A tryptophan set among leucines marks this site on an S24/S26 family peptidase from Actinomycetes, where hydrophobic strands lie beside the C-terminal loop. The binder is a nanobody. Every structure and binding outcome here is a prediction, with no measured affinity behind it.

Target: MGLARVVGASMQPTLRAGDLLLVSYRRPPAVGGLVVARFADGTIAVKRAAEERQTRTGEPGWWLLSDNAAEGVDSRHRGVVGHAEVIAVPLARLWPRPRLL

Starting nanobody: EVQLVESGGGLVQPGGSLTLSCAASGSISSADLIAWYRQAPGKKRELVAGILRDDFAFYADSVKGRFTISRDNAKNSVYLQMNSLRAEDTAVYYCAVLPSRGGGRPHWGQGTLVTVSS

Folding the sequences together gives this model.
């Protein structure tokens, strides 16, 4: 478990910049759920795991999307993200509007 | 459904200690997350500490090392031990239960006032 703070607008309206999150490093991602993932350029971001797909090499991975389609870089730009690059699963927003995710 | 009542607040000198209690009207053993928040006059409410169902505890940086959250499921109670209190800890303290099922809104208590003053 860990705490993370949301940066940027890519997950609006679901998450907003400054939101404090509780994240799990052990929970497997679910289709339609949120993930914290590392993209190939090293960027770490919160995205929605829209569906499972294969990487260019045929390995299983996730098609990750921003909830705010106008903002941020996601799988539409960088392709499928491998399972090893999913770092954490957000469990809850703790502040400013507490809610389980 | 679940009602929460905070107690244990009061006036204390800097460097002193208090234990806050949060009594729930029903079982908290199934709650995935229980947390303490505080709100100082003129400021936004902020997270203080939280505890998961498996007793994993986490803290805001401002209180880490001074405050300890715990719970007793048999008593349907959550506690916040506050040590080395400072003037900036003065606030109304609220407990909250975040139910485990999606869409659930947090249940809040009415708060207990802690005043740290000479």

Numbering runs sequentially along each chain rather than by an antibody scheme. Initially, the nanobody's framework residues Y37, R45 and W108 surround target W95, while CDR2 meets the strands and N-terminus and CDR3 lies along the C-terminal loop. Each design makes swaps in the current lead, the best nanobody so far.

Q: Binder L98 rests against target P98 and R99, and binder P106 against that same proline. What follows from L to Y at position 98 with P to F at position 106?

A: Predicted affinity decreases sharply, and the lead stands. No reliable pose emerges. Two aromatic rings may crowd the target's proline, though neither swap can be blamed alone.

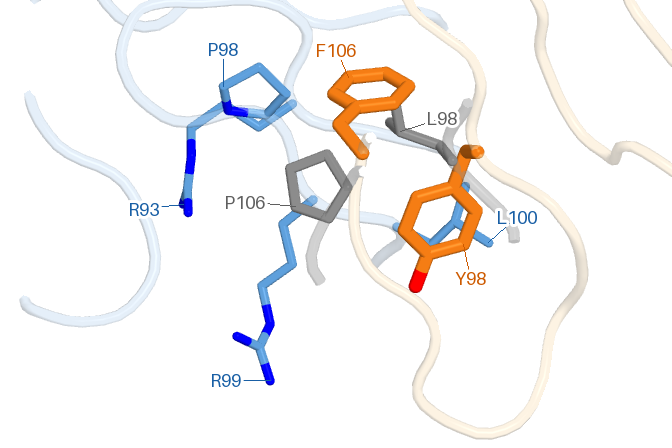
L to Y at position 98 and P to F at position 106, with old side chains gray, new ones orange and target R93, P98, R99 and L100 blue. These views use one predicted model apiece and draw its polar contacts as dashes; the text goes by what most predictions agree on, which may be fewer bonds.

Q: In CDR2, binder F58 lies against target L22 and L94. How does F to R at position 58 fare?

A: The design is predicted to bind far more weakly and is dropped. Its placement is uncertain, but a charged group is probably a poor substitute for a nonpolar ring between leucines.

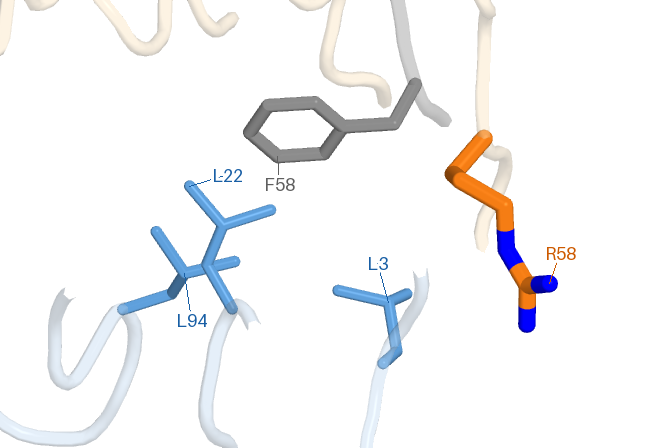
F to R at position 58, beside target L3, L22 and L94.

Q: In CDR3, binder S100 grazes target L100, and binder G103 grazes target R99. What about S to H at position 100 with G to D at position 103?

A: Predicted affinity is essentially unchanged, so neither is kept. The histidine finds no lasting partner, and the aspartate only brushes target R99, apparently gaining little from its opposite charge.

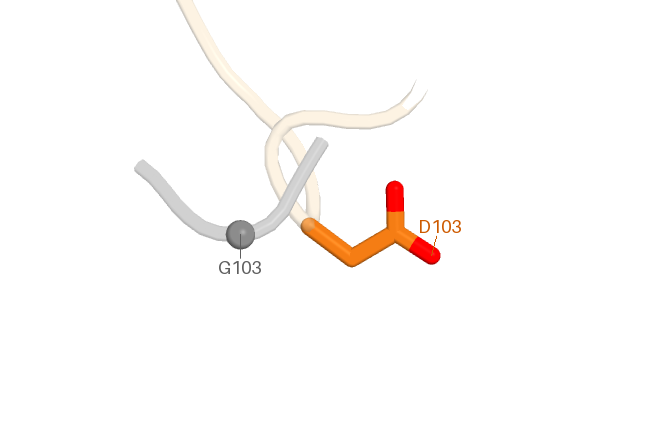
G to D at position 103, with no target residue near enough to draw.

Q: Binder L98 contacts target P98 and R99, while binder S100 skims target L100. What comes of L to Q at position 98 with S to V at position 100?

A: The modelled interaction gets much weaker, and both are discarded. There is no dependable pose to inspect. Polar glutamine may replace leucine's packing poorly, although the valine could also contribute.

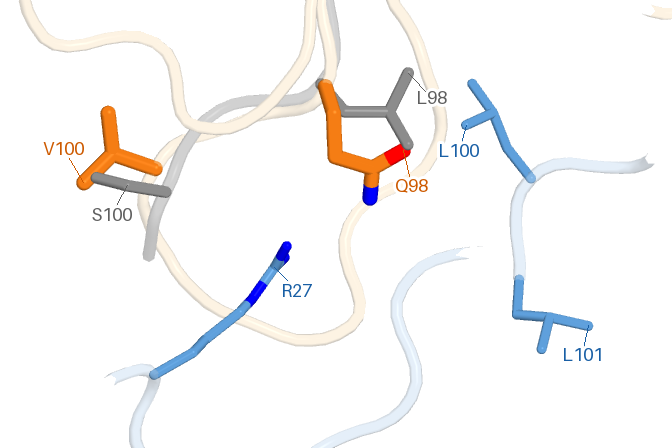
L to Q at position 98 and S to V at position 100, with target R27, L100 and L101.

Q: What happens with F to L at position 58, where the binder's ring meets target L22 and L94?

A: Predicted affinity decreases, so phenylalanine stays. The complex cannot be placed with confidence. Leucine is hydrophobic too, but may lack the shape to fit against both target side chains.

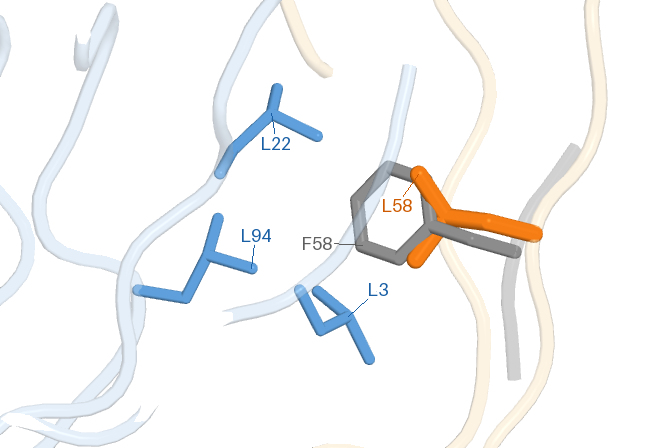
F to L at position 58, near target L3, L22 and L94.

Q: Binder F56 in CDR2 leans on target M1, and binder G103 just reaches target R99. How do F to Y at position 56 and G to W at position 103 compare?

A: Predicted binding holds about level, and the lead is retained. Tyrosine preserves the methionine contact, while tryptophan hardly engages the arginine, suggesting that its bulk goes unused.

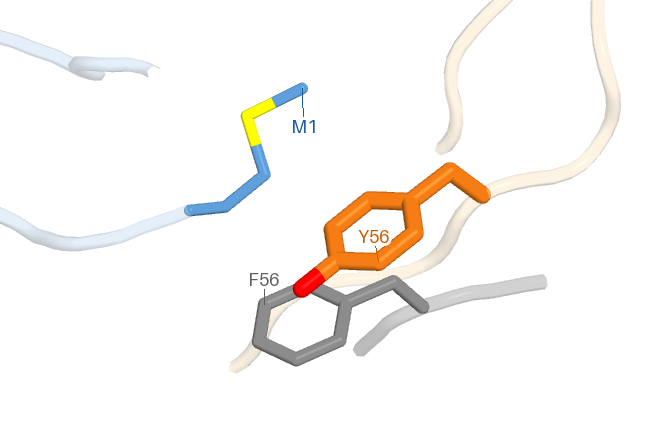
F to Y at position 56, beside target M1.

Q: Binder F58 sits on target L22 and L94, and binder R101 brushes target L100. What results from F to I at position 58 with R to F at position 101?

A: This design is predicted to bind much more weakly and is set aside. No trustworthy pose results. Losing phenylalanine's fit at 58 would agree with the earlier results, but the swap at 101 is not tested separately.

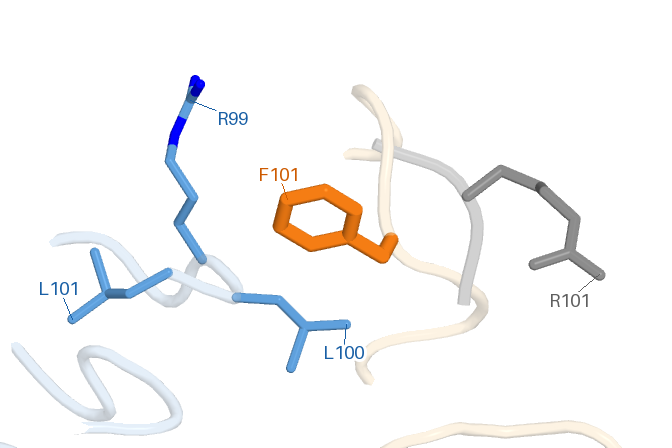
R to F at position 101, with target R99, L100 and L101.

Q: Binder L52 in CDR2 lightly touches target M1 and L22, and binder P106 meets target P98. What of L to D at position 52 with P to L at position 106?

A: Predicted affinity decreases steeply, and neither is kept. The binding geometry is unresolved. A charge beside nonpolar residues could be costly, as could a larger side chain at 106.

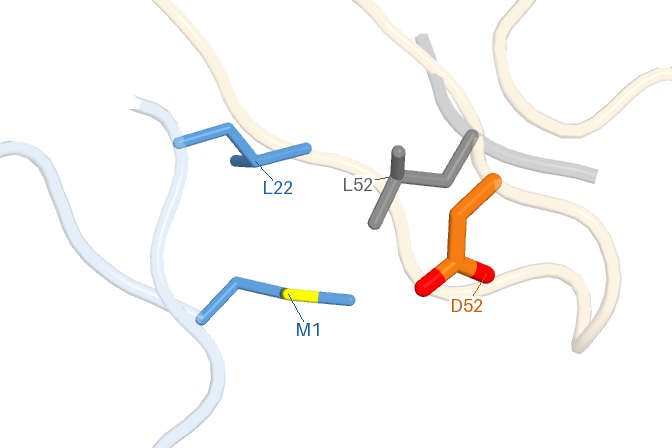
L to D at position 52, near target M1 and L22.

Q: Binder F56 contacts target M1, and binder S100 grazes target L100. What do F to L at position 56 and S to L at position 100 do?

A: The modelled interaction is about as strong as before, so the lead stands. Position 56 still meets target M1. The new leucine at 100 nestles against target P98, R99 and L100, forming a backbone hydrogen bond with the last. Binder L47 gains target L3 and binder R101 gains target L100, but binder W108 loses target P98, so gains and losses may cancel.

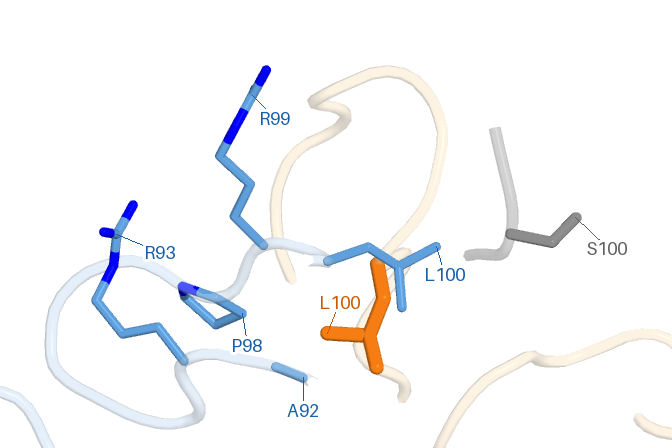
S to L at position 100, with target A92, R93, P98, R99 and L100.

Q: Binder F58 spans target L22 and L94. How does F to W at position 58 fare?

A: Predicted affinity decreases greatly, and the swap is rejected. No convincing pose is found. Since smaller, larger and charged replacements all lose ground, this spot probably selects for phenylalanine's shape as well as its hydrophobicity.

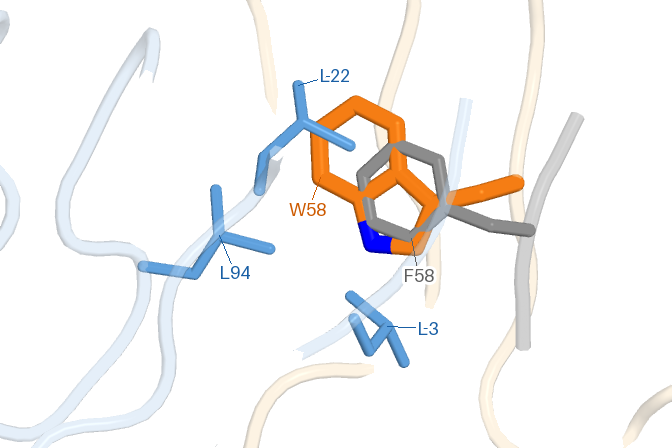
F to W at position 58, beside target L3, L22 and L94.

Q: Binder L98 lies on target P98 and R99, and binder G103 skims that arginine. What follows from L to D at position 98 with G to L at position 103?

A: The modelled interaction gets weaker, and both are dropped. The pose is uncertain. Every design replacing binder L98 has lost ground, hinting that its aliphatic packing matters, though each carries a second swap.

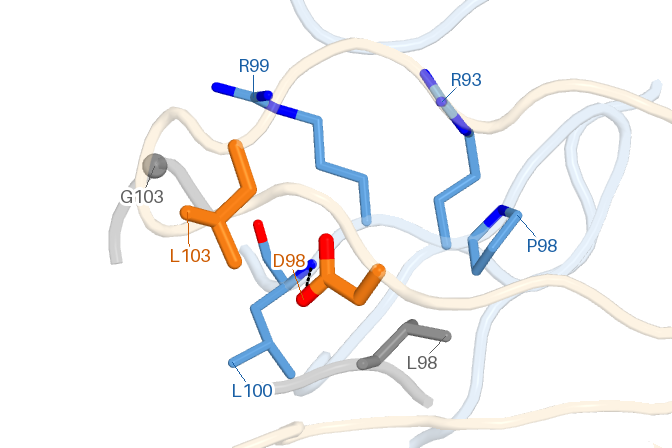
L to D at position 98 and G to L at position 103, with target R93, P98, R99 and L100.

Q: Binder S100 makes only glancing contact with target L100. What does S to R at position 100 do alone?

A: Predicted affinity increases, and this design becomes the current lead. Arginine also only grazes that leucine, so the contacts do not explain the gain.

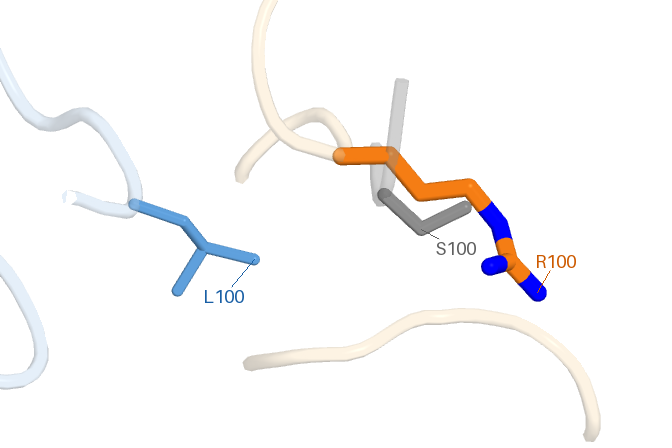
S to R at position 100, beside target L100.

Q: Binder S29 in CDR1 has no stable contact with the target. What about S to A at position 29?

A: The design is predicted to bind more tightly and takes the lead. Alanine makes no lasting contact either, but binder R101 gains a backbone hydrogen bond with target L100. The effect may be indirect, through loop conformation.

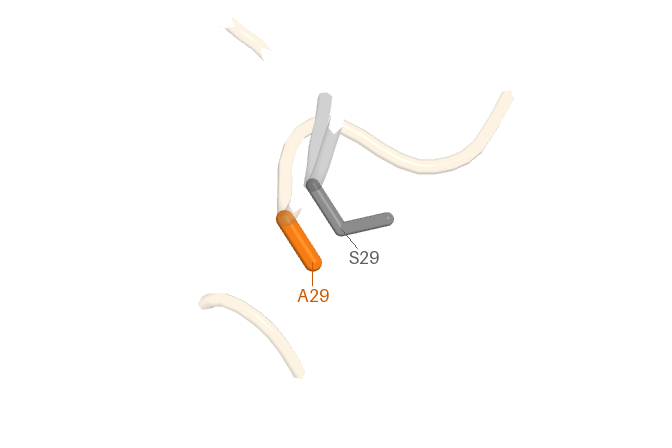
S to A at position 29, with no target residue close enough to show.

Q: In the current lead, binder D32 in CDR1 and binder R100 both rest on target L100, and binder R100 also makes a backbone hydrogen bond to target R99. What comes of D to Y at position 32 with R to F at position 100?

A: The modelled interaction gets far weaker, and neither is kept. Tyrosine reaches target L91 and L100, but phenylalanine scarcely touches target L100. Binder L98 gains that leucine while binder L33 loses it, and binder P99 loses its packing and backbone bond to the target loop. Binder R105 also comes close to the like-charged target R99. A rearranged CDR3 and charge repulsion may outweigh the added packing.

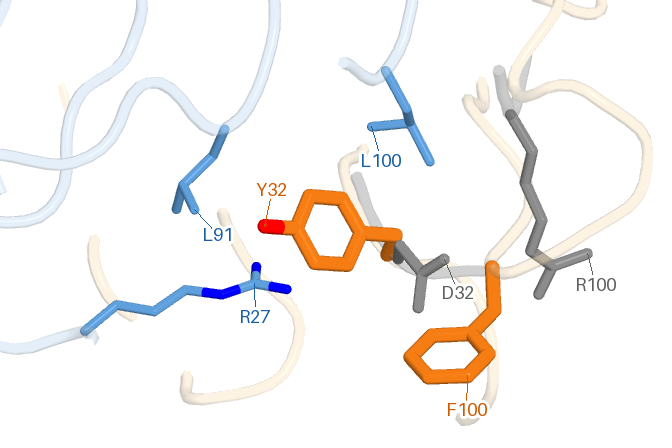
D to Y at position 32 and R to F at position 100, with target R27, L91 and L100.

Q: Binder F56 meets target M1, while binder P99 lies against target R99 and shares a backbone hydrogen bond with target L100. How do F to I at position 56 and P to S at position 99 fare?

A: Predicted affinity increases, and both join the lead. Isoleucine only brushes target M1, and serine only brushes target L100. However, binder L52 now meets target L22, binder L98 reaches target L100, and binder R100 hydrogen-bonds to the backbone of target L101. Binder R101 loses its backbone bond but also escapes the like charge of target R48. Removing proline may let CDR3 resettle, though neither swap is isolated.

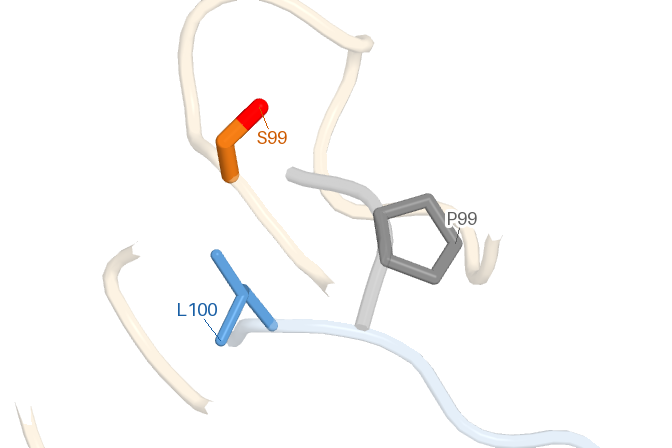
P to S at position 99, beside target L100.

Q: Binder G102 has no regular partner, and binder R105 presses against target R99 despite their like charges. What results from G to L at position 102 with R to P at position 105?

A: Predicted affinity hardly moves, so the lead is unchanged. Neither new residue holds a contact. Binder W108 gains packing against target W95, but binder G103 and G104 lose their backbone hydrogen bonds to the target loop, perhaps offsetting any relief from repulsion.

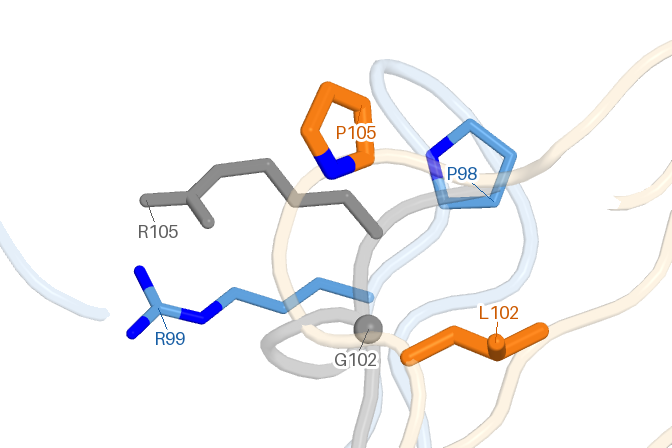
R to P at position 105 and G to L at position 102, with target P98 and R99.

Q: Binder S99 in CDR3 lightly touches target L100. What happens with S to V at position 99?

A: The design is predicted to bind about as tightly as the current lead, so serine stays. Valine makes the same glancing contact, suggesting that neither small side chain contributes much directly.

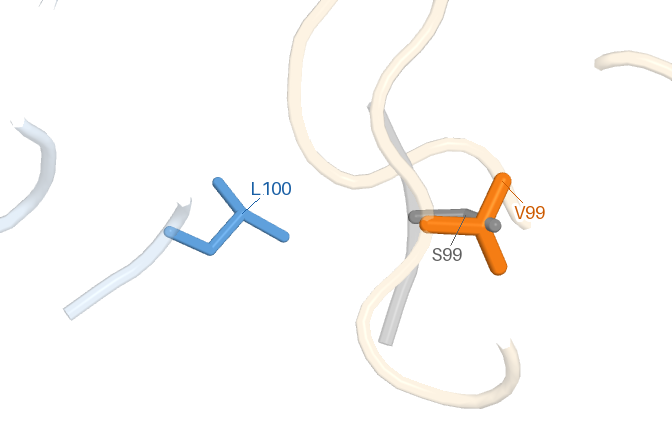
S to V at position 99, beside target L100.

Q: Binder R105 still abuts target R99, and binder P106 rests on target P98. What follows from R to S at position 105 with P to A at position 106?

A: The modelled interaction gets stronger, and both are carried forward. Serine hydrogen-bonds to target R99, while alanine keeps the packing against target P98 and adds a backbone hydrogen bond to it. Binder W108 gains target W95, although binder L33 and L52 lose target L100 and L22, respectively. Plausibly, serine removes repulsion and alanine supplies the backbone NH that proline lacks, but their contributions cannot be separated.

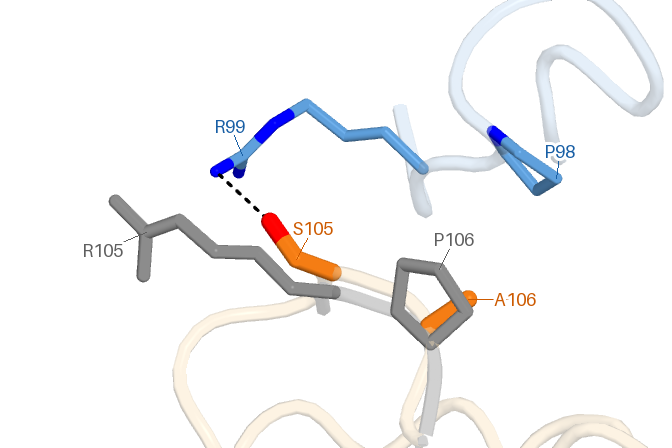
R to S at position 105 and P to A at position 106, with target P98 and R99.

This last design is the best overall and is predicted to bind far more tightly than the starting nanobody, with a confidently modelled interface. It carries S to A at position 29, F to I at position 56, P to S at position 99, S to R at position 100, R to S at position 105 and P to A at position 106.

Final nanobody: EVQLVESGGGLVQPGGSLTLSCAASGSIASADLIAWYRQAPGKKRELVAGILRDDIAFYADSVKGRFTISRDNAKNSVYLQMNSLRAEDTAVYYCAVLSRRGGGSAHWGQGTLVTVSS

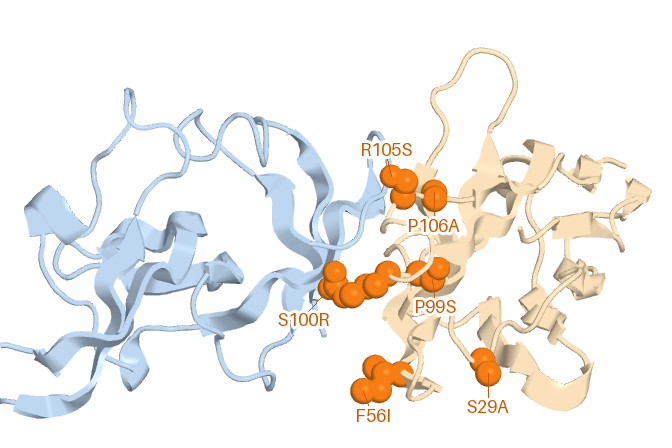
The whole final complex, with the target pale blue, the nanobody pale orange and the side chains that differ from the start as orange spheres.

Against this target, the predictions favor a closely fitted hydrophobic core. Binder Y37, R45 and W108 surround target W95, and binder L47 covers target L3 and L20, though no swap tests these framework positions. Phenylalanine is preferred at binder position 58, against target L22 and L94. Leucine appears to suit binder position 98, against target P98, R99 and L100, while position 56 accepts several hydrophobic side chains.

Along the target's C-terminal loop, the predictions favor a CDR3 that can hydrogen-bond: arginine at 100 reaching the backbone of target L101, the backbones at 103 and 104 meeting target R99 and L100, a small polar residue at 105 facing target R99, and a small residue with a free backbone NH at 106 beside target P98. Alanine at binder position 29 seems to help indirectly. The predictions argue against replacing binder F58 and, less certainly because the swaps come in pairs, against polar or aromatic residues at 98, bulk at 106, a negative charge at 52, and aromatic rings at both 32 and 100.